Designing a minibinder against the sulfurtransferase TusE

TusE is a small bacterial sulfur carrier, and this version, possibly one domain of the full protein, comes from an unclassified member of the Bacteroidota. The site is a hydrophobic patch formed by short helices and loops, bordered by positively charged side chains and the target's C-terminal tail.

The target sequence: MATIELGGKVFEIDGDGFLTDPAVWNDEVATLFAKADGIEEMNDKHWAIVRIIRNNFEEKGNAPMIRMICQETGLKLREIYELFPLGPARGACRVAGLPKPDGCV

The starting binder, 89 residues long: NNNGGSGGYSIEELIEKLRAQSENIPESLLDKAIFFVFDRIYSAEKRGLKKSEKEGLKEILRILYDAAKKQGDEDYVEYAEEAKEKLNQ

Predicted structure:
Amino acid sequence: MATIELGGKVFEIDGDGFLTDPAVWNDEVATLFAKADGIEEMNDKHWAIVRIIRNNFEEKGNAPMIRMICQETGLKLREIYELFPLGPARGACRVAGLPKPDGCV
Amino acid sequence: NNNGGSGGYSIEELIEKLRAQSENIPESLLDKAIFFVFDRIYSAEKRGLKKSEKEGLKEILRILYDAAKKQGDEDYVEYAEEAKEKLNQ
């Protein structure tokens, strides 16, 4: 059981930094995790990506495929990496409060 | 110290998995393999990729590009091209 302190709050995380309880997630938590990754302020594109990931998780219980994110946002894959330096899984999914995605390659 | 770990693929293991399915690579594997390549490129941005890592990632991209093109998966053709451009920088 690991923890991290962000913005004066303590969160339980797994060994890769993903929230262990997705129910504690909200927009404020997302901004705190984003800041830990060097994203000082989330813009509209950051939020669009996070919303797609979160909605898919709440509806289907998993992270969406990268293609779904690109198609729904109109962003190229490299633009997602420019927005989230740690990428869609270790970056955007973690900011979206998901548990570690299955089948990390 | 990582010994005999089964957490995730090495570059060589992914090449083998992709070659085994090269006639028809499922979309989920295309997606995961593209993610694998981009993640390795960006996570190594400061330290730089070793020559062997770079060569292995190029081979993965060649397999993905060929399969995506054959299968008509145009998004994955484009993703493979993007990754190749970044890798050559």
């Amino acid at each position: 059981m690991a923890t991290i302190e962000l913005g004066g709050k303590v969160f339980e995380i797994d060994g890769d930094g993903f929230l262990t309880d997705p129910a504690v997630w909200n927009d404020e938590v997302a901004t705190l995790f984003a800041k830990a990754d060097g994203i000082e302020e989330m813009n509209d594109k950051h939020w669009a990506i996070v919303r797609i990931i979160r909605n898919n998780f709440e509806e289907k219980g998993n992270a969406p495929m990268i293609r779904m994110i690109c198609q729904e946002t109109g962003l190229k894959l490299r633009e997602i990496y420019e927005l989230f330096p740690l990428g869609p899984a270790r970056g955007a999914c973690r900011v979206a409060g998901l548990p570690k995605p299955d089948g990390c390659v | 110290n990582n010994n005999g770990g089964s957490g995730g693929y090495s570059i060589e293991e992914l090449i083998e998995k992709l070659r085994a399915q090269s006639e028809n690579i499922p979309e989920s594997l295309l997606d995961k393999a593209i993610f694998f390549v981009f993640d390795r490129i960006y996570s190594a941005e400061k330290r730089g990729l070793k020559k062997s890592e770079k060569e292995g990632l190029k081979e993965i991209l060649r397999i993905l590009y060929d399969a995506a093109k054959k299968q008509g998966d145009e998004d994955y053709v484009e993703y493979a091209e993007e990754a190749k451009e970044k890798l050559n920088q």

All structures and binding effects here are computed estimates that would need experiments to confirm them.

The binder's second helix makes most of the initial contacts. Its Glu27 and Asp31 meet the target around Met65, Ile66 and Arg67, Phe35 rests on the target's Ile66, Pro88 and Ala89, and Phe38 lies against the target's Leu77 and Tyr81. The binder's fourth helix adds Asp75, Tyr76, Tyr79 and Glu82. Each step mutates the working design, the best binder so far, and is compared with it.

We begin with leucine in place of Gly5 and glutamate in place of Gly7, a pair predicted to be beneficial for binding. Neither glycine, in the binder's N-terminal loop, has a steady target contact. Leu5 has none either, but Glu7 forms a salt bridge with the target's Lys100. Charge pairing may help, as may a less flexible loop, though the two mutations cannot be separated. Both enter the working design.

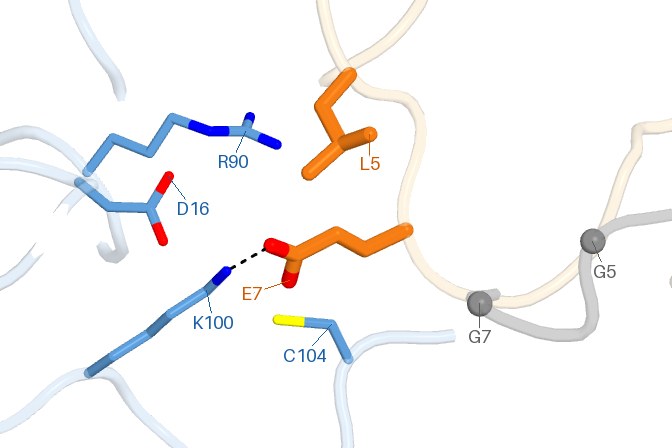
Leucine at 5 and glutamate at 7 in orange, with the old residues overlaid in gray and the target's Asp16, Arg90, Lys100 and Cys104 in blue. The close-ups each come from a single predicted structure, whose polar contacts are dashed; the description keeps to bonds found in a majority of the models.

With valine in place of Lys32, the predicted interface is far worse than the working design's. This second-helix lysine only grazes the target's Gly103, and valine has no steady contact, while the binder's Asp39 gains a hydrogen bond to the target's Tyr81. Such small changes hardly explain the loss. Valine's poor fit to helices may contribute, and Lys32 stays.

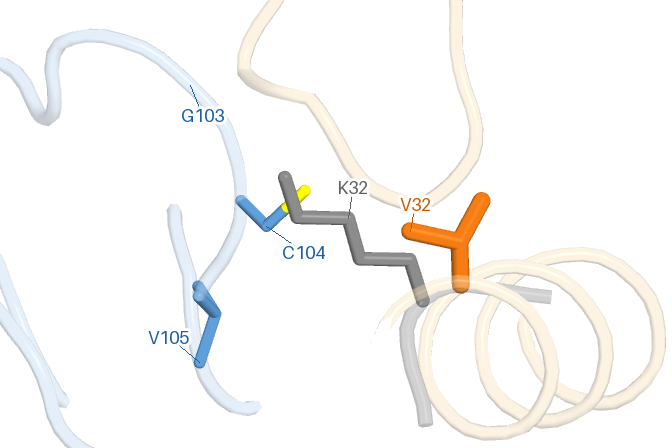
Valine in place of Lys32, with the target's Gly103, Cys104 and Val105.

Next come glutamine in place of Glu7 and leucine in place of Phe38, and the computed verdict is neutral. Gln7 gives up the salt bridge to the target's Lys100. Leu38 keeps phenylalanine's contacts with the target's Leu77 and Tyr81 and, in a shifted pose, reaches Pro88, which the binder's Phe35 lets go. Another sizable hydrophobic side chain seems workable at 38, though the two effects could offset each other. Neither mutation is kept.

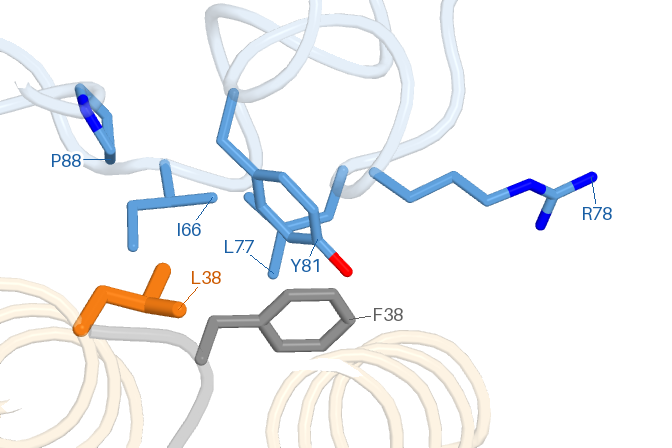
Leucine in place of Phe38, with the target's Ile66, Leu77, Arg78, Tyr81 and Pro88.

For binding to the target, glutamate in place of Phe38 is predicted to be detrimental. It still touches the target's Tyr81 but leaves Leu77. The pose shifts, and the binder's Asp31 and Tyr42 lose some of their original contacts. A carboxylate is costly to pull out of water and is probably a poor partner for this greasy surface, so phenylalanine remains.

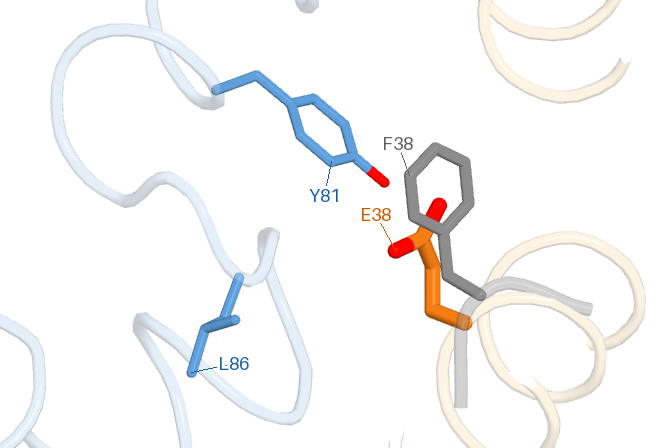
Glutamate in place of Phe38, overlaid on the old binder, with the target's Tyr81 and Leu86.

Serine in place of Phe38, together with lysine in place of Asp39, gives a much poorer modelled interface. Ser38 still touches the target's Leu77 and Tyr81, and Lys39 only brushes Tyr81, as aspartate did. The binder's Glu82 loses its hydrogen bond to the backbone of the target's Leu77. Serine offers little surface to bury, and lysine reverses a charge near the target's Arg90. Either could be responsible, and both are discarded.

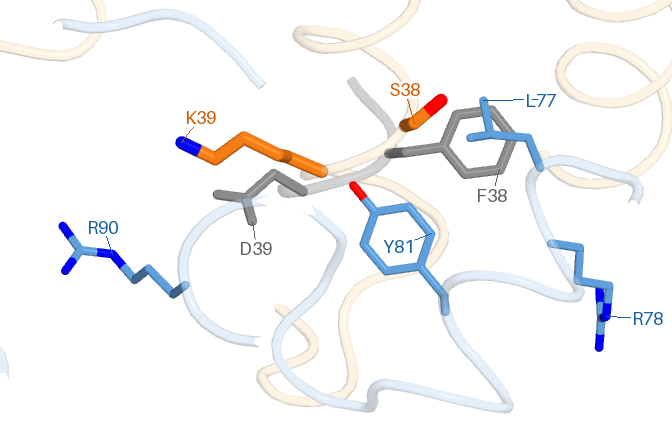
Serine in place of Phe38 and lysine in place of Asp39, with the target's Leu77, Arg78, Tyr81 and Arg90.

The next step puts leucine in place of Gly4, and the computed verdict is a gain. Neither residue makes steady contact with the target. The pose shifts, and a salt bridge between the binder's Glu78 and the target's Lys76 disappears. The contacts do not account for the improvement, though one less glycine may restrain the loop. Leu4 joins the working design.

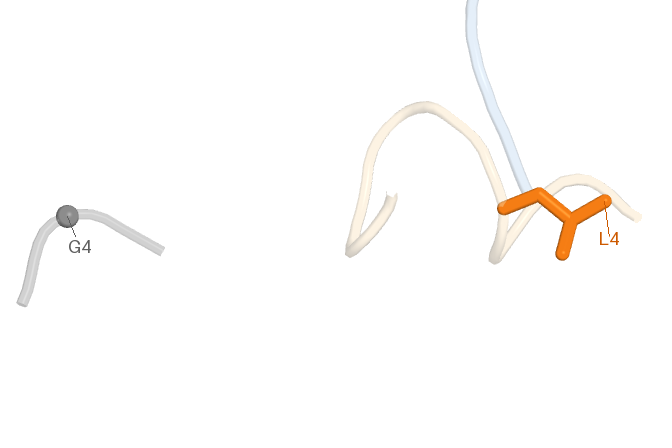
Leucine in place of Gly4, overlaid on the old binder, with no target residue close enough to show.

Asparagine in place of Asp39 is expected to be strongly detrimental to binding. Aspartate only skims the target's Tyr81, whereas asparagine hydrogen-bonds to it. Farther along the helix, however, the binder's Asp31 loses its contact with the target's Ile66 and its bond to the Arg67 backbone. The two side chains are nearly the same shape, so the negative charge may be what matters beside this basic site. Asp39 is retained.

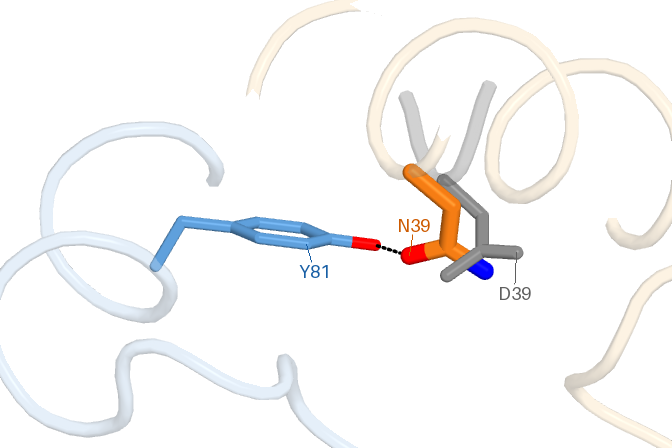
Asparagine in place of Asp39, with the target's Tyr81.

With phenylalanine in place of Tyr79, the predicted interface is about equal to the working design's. On the fourth helix, the new ring keeps tyrosine's contacts with the target's Arg67 and Cys70 and adds Leu77. The binder's Leu5 gains a backbone hydrogen bond to the target's Gly103, while Asp75 loses its salt bridge to the target's Arg67. The hydroxyl appears dispensable, but with no clear gain, tyrosine stays.

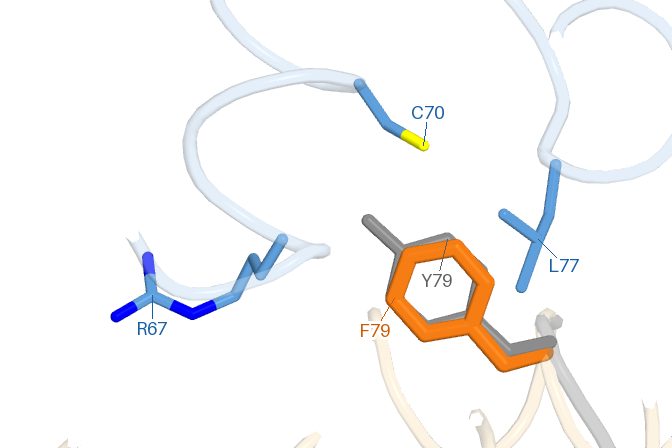
Phenylalanine in place of Tyr79, with the target's Arg67, Cys70 and Leu77.

Now we try asparagine in place of Ser6 and arginine in place of Phe38, for a large predicted loss. Asn6 drops serine's faint contact with the target's Gly103, and Arg38 keeps the target's Tyr81 but not Leu77. The pose shifts, pulling the binder's Glu82 off Leu77 too. New salt bridges, from the binder's Asp39 to Arg90 and from Glu82 to Arg78, evidently do not compensate. Lost hydrophobic packing is a plausible cause, though the loop mutation may share the blame. Neither is carried forward.

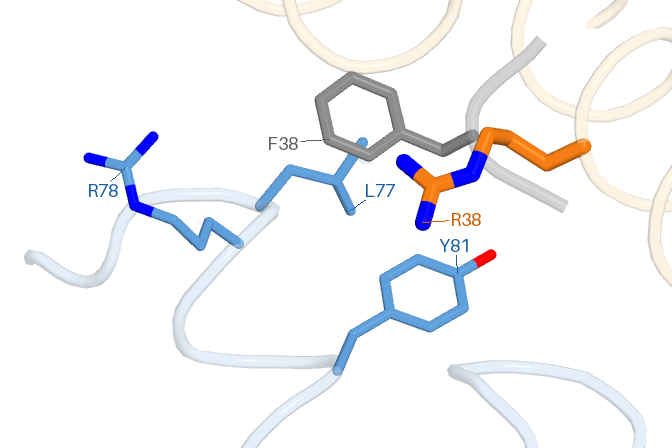
Arginine in place of Phe38, with the target's Leu77, Arg78 and Tyr81.

Tyrosine in place of Phe35, combined with asparagine in place of Asp39, is modelled as detrimental to binding. Tyr35 holds the target's Ile66 and Pro88 but loses Ala89, while Asn39 both touches and hydrogen-bonds to the target's Tyr81. Asparagine alone already carried a large predicted penalty, so this result is no evidence against tyrosine itself. The pair is set aside.

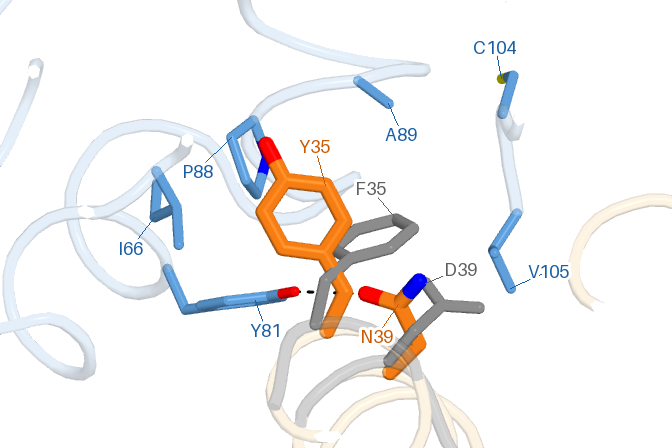
Tyrosine in place of Phe35 and asparagine in place of Asp39, with target residues including Ile66, Tyr81, Pro88 and Ala89.

With tryptophan in place of Asn2 and lysine in place of Glu82, the computed interface falls far below the working design's. Trp2 grazes the target's Asp102, where asparagine had no steady contact. Glu82 had lain against the target's Lys76 and Leu77 and hydrogen-bonded to the backbone of Leu77 and Arg78. In the shifted pose, Lys82 touches only the target's Tyr81. Lysine cannot accept hydrogen bonds from backbone amides, making it the likelier culprit, but the pair leaves that unproven. Both are dropped.

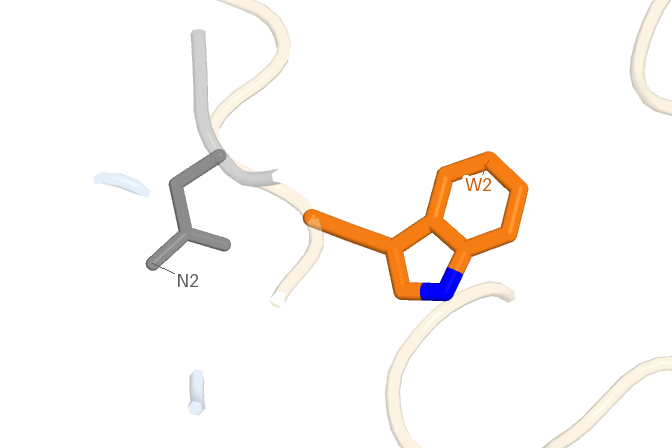
Tryptophan in place of Asn2, overlaid on the old binder, with no target residue close enough to show.

Then come glutamate in place of Asn2 and glycine in place of Glu27, and the computed verdict is a heavy loss. Position 2 has no steady contact either way. Glu27 had rested on the target's Met65 and formed a salt bridge with Arg67, while glycine retains just a trace of the Met65 contact and the pose moves. Removing a charge pair and loosening the helix could explain the result, although Glu2 may contribute. The working design is unchanged.

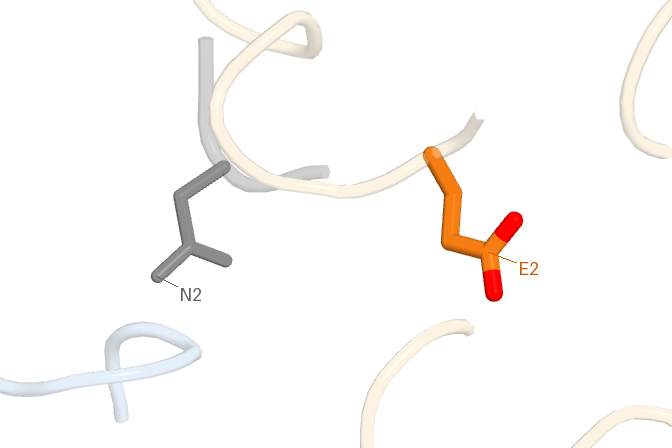
Glutamate in place of Asn2, overlaid on the old binder, with no target residue close enough to show.

For binding, glycine in place of Asp75 is predicted to be detrimental. From the fourth helix, aspartate lies against the target's Arg67, forms a salt bridge with it and hydrogen-bonds to Gln71. Glycine keeps only a faint touch on Arg67. The binder's Glu82 gains a salt bridge to the target's Arg78, apparently not enough to make up the difference. This single mutation supports a role for the aspartate, which stays.

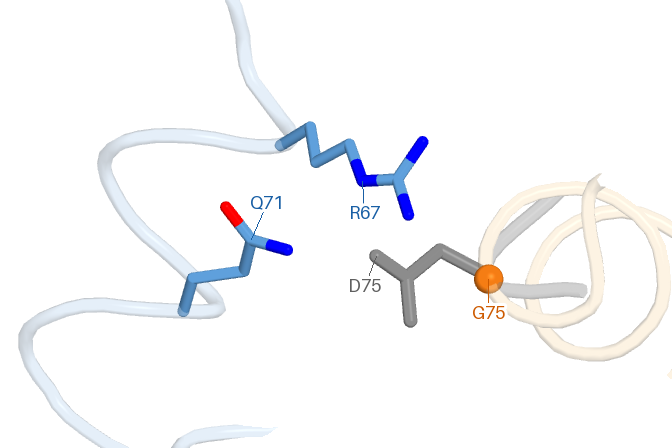
Glycine in place of Asp75, with the target's Arg67 and Gln71.

With glutamate in place of Asp31, the predicted interface is better than the working design's. The longer acid keeps its contacts with the target's Met65 and Ile66 and its hydrogen bond to the Ile66 backbone, but gives up the bond to the Arg67 backbone. Elsewhere in the binder, Phe38 gains contact with the target's Arg78, Asp39 bonds to Tyr81, Tyr79 trades Arg67 for Ile66, and Glu82 packs less against Leu77. Glutamate's extra reach and greater preference for helices may let the binder seat more comfortably. Glu31 is carried forward.

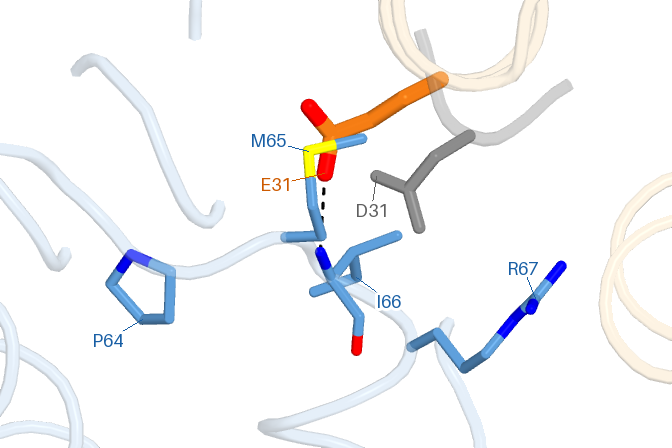
Glutamate in place of Asp31, with the target's Pro64, Met65, Ile66 and Arg67.

Methionine in place of Phe35 comes next, with a neutral computed verdict. It preserves the contacts with the target's Ile66 and Pro88 and loses Val105, while the binder's Ile34 picks up the target's Leu77. This spot seems to need hydrophobic bulk more than an aromatic ring. Phe35 remains in the working design.

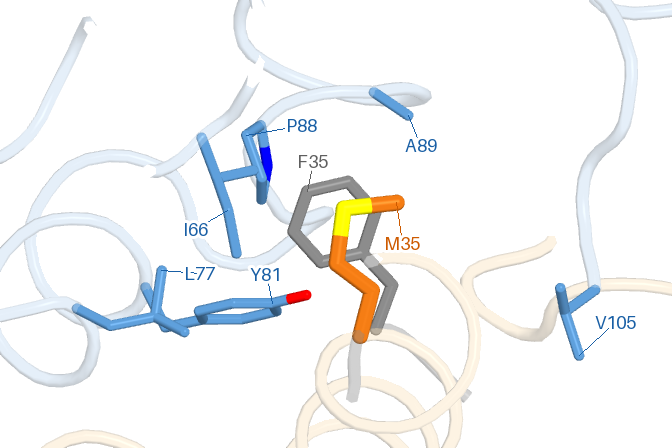
Methionine in place of Phe35, with target residues including Ile66, Pro88 and Val105.

Arginine in place of Phe38, this time alone, is predicted to be detrimental to binding. Phenylalanine spans the target's Leu77, Arg78 and Tyr81, but arginine reaches only Tyr81. The binder's Asp39 and Tyr42 both lose their hold on that tyrosine, with Tyr42 moving to the target's Pro85 and Leu86. Since both glutamate and arginine abandon Leu77 and fare worse, the position appears to favor a nonpolar side chain. Phe38 stays.

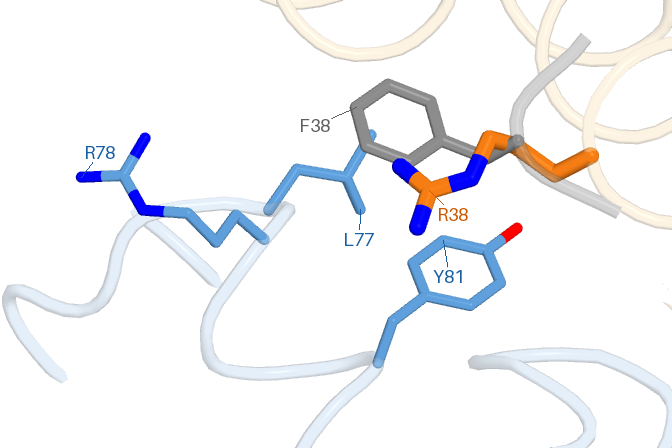
Arginine in place of Phe38, with the target's Leu77, Arg78 and Tyr81.

The best design overall carries Leu4, Leu5, Glu7 and Glu31. It is predicted to bind far better than the starting binder, and its interface is modelled with confidence. In this complex, the binder's Glu7 pairs with the target's Arg90 instead of Lys100.

The final sequence: NNNLLSEGYSIEELIEKLRAQSENIPESLLEKAIFFVFDRIYSAEKRGLKKSEKEGLKEILRILYDAAKKQGDEDYVEYAEEAKEKLNQ

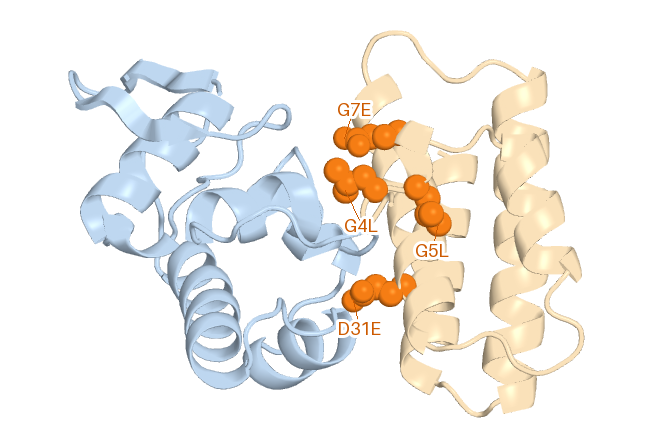
The final complex, with the target in pale blue, the binder in pale orange and the side chains that differ from the start as orange spheres.

The predictions favor a hydrophobic center surrounded by acidic side chains. Binder position 35 covers the target's Ile66 and Pro88 with phenylalanine or methionine. Position 38 covers Leu77 and Tyr81 with phenylalanine, or possibly leucine, and position 79 meets Cys70 and Leu77 with either tyrosine or phenylalanine.

Around that center, the models favor binder Glu27 and Asp75 facing the target's Arg67, Glu31 at the Ile66 backbone, Asp39 beside Tyr81, and Glu82 at the backbone of Leu77 and Arg78, though the evidence for 27 and 82 comes from paired mutations. They also prefer Lys32 to valine and a less glycine-rich N-terminal loop, for reasons the contacts leave unclear. They argue against putting a charge at 38, stripping away the surrounding acids, or judging a mutation by one new hydrogen bond without checking what the rest of the interface gives up.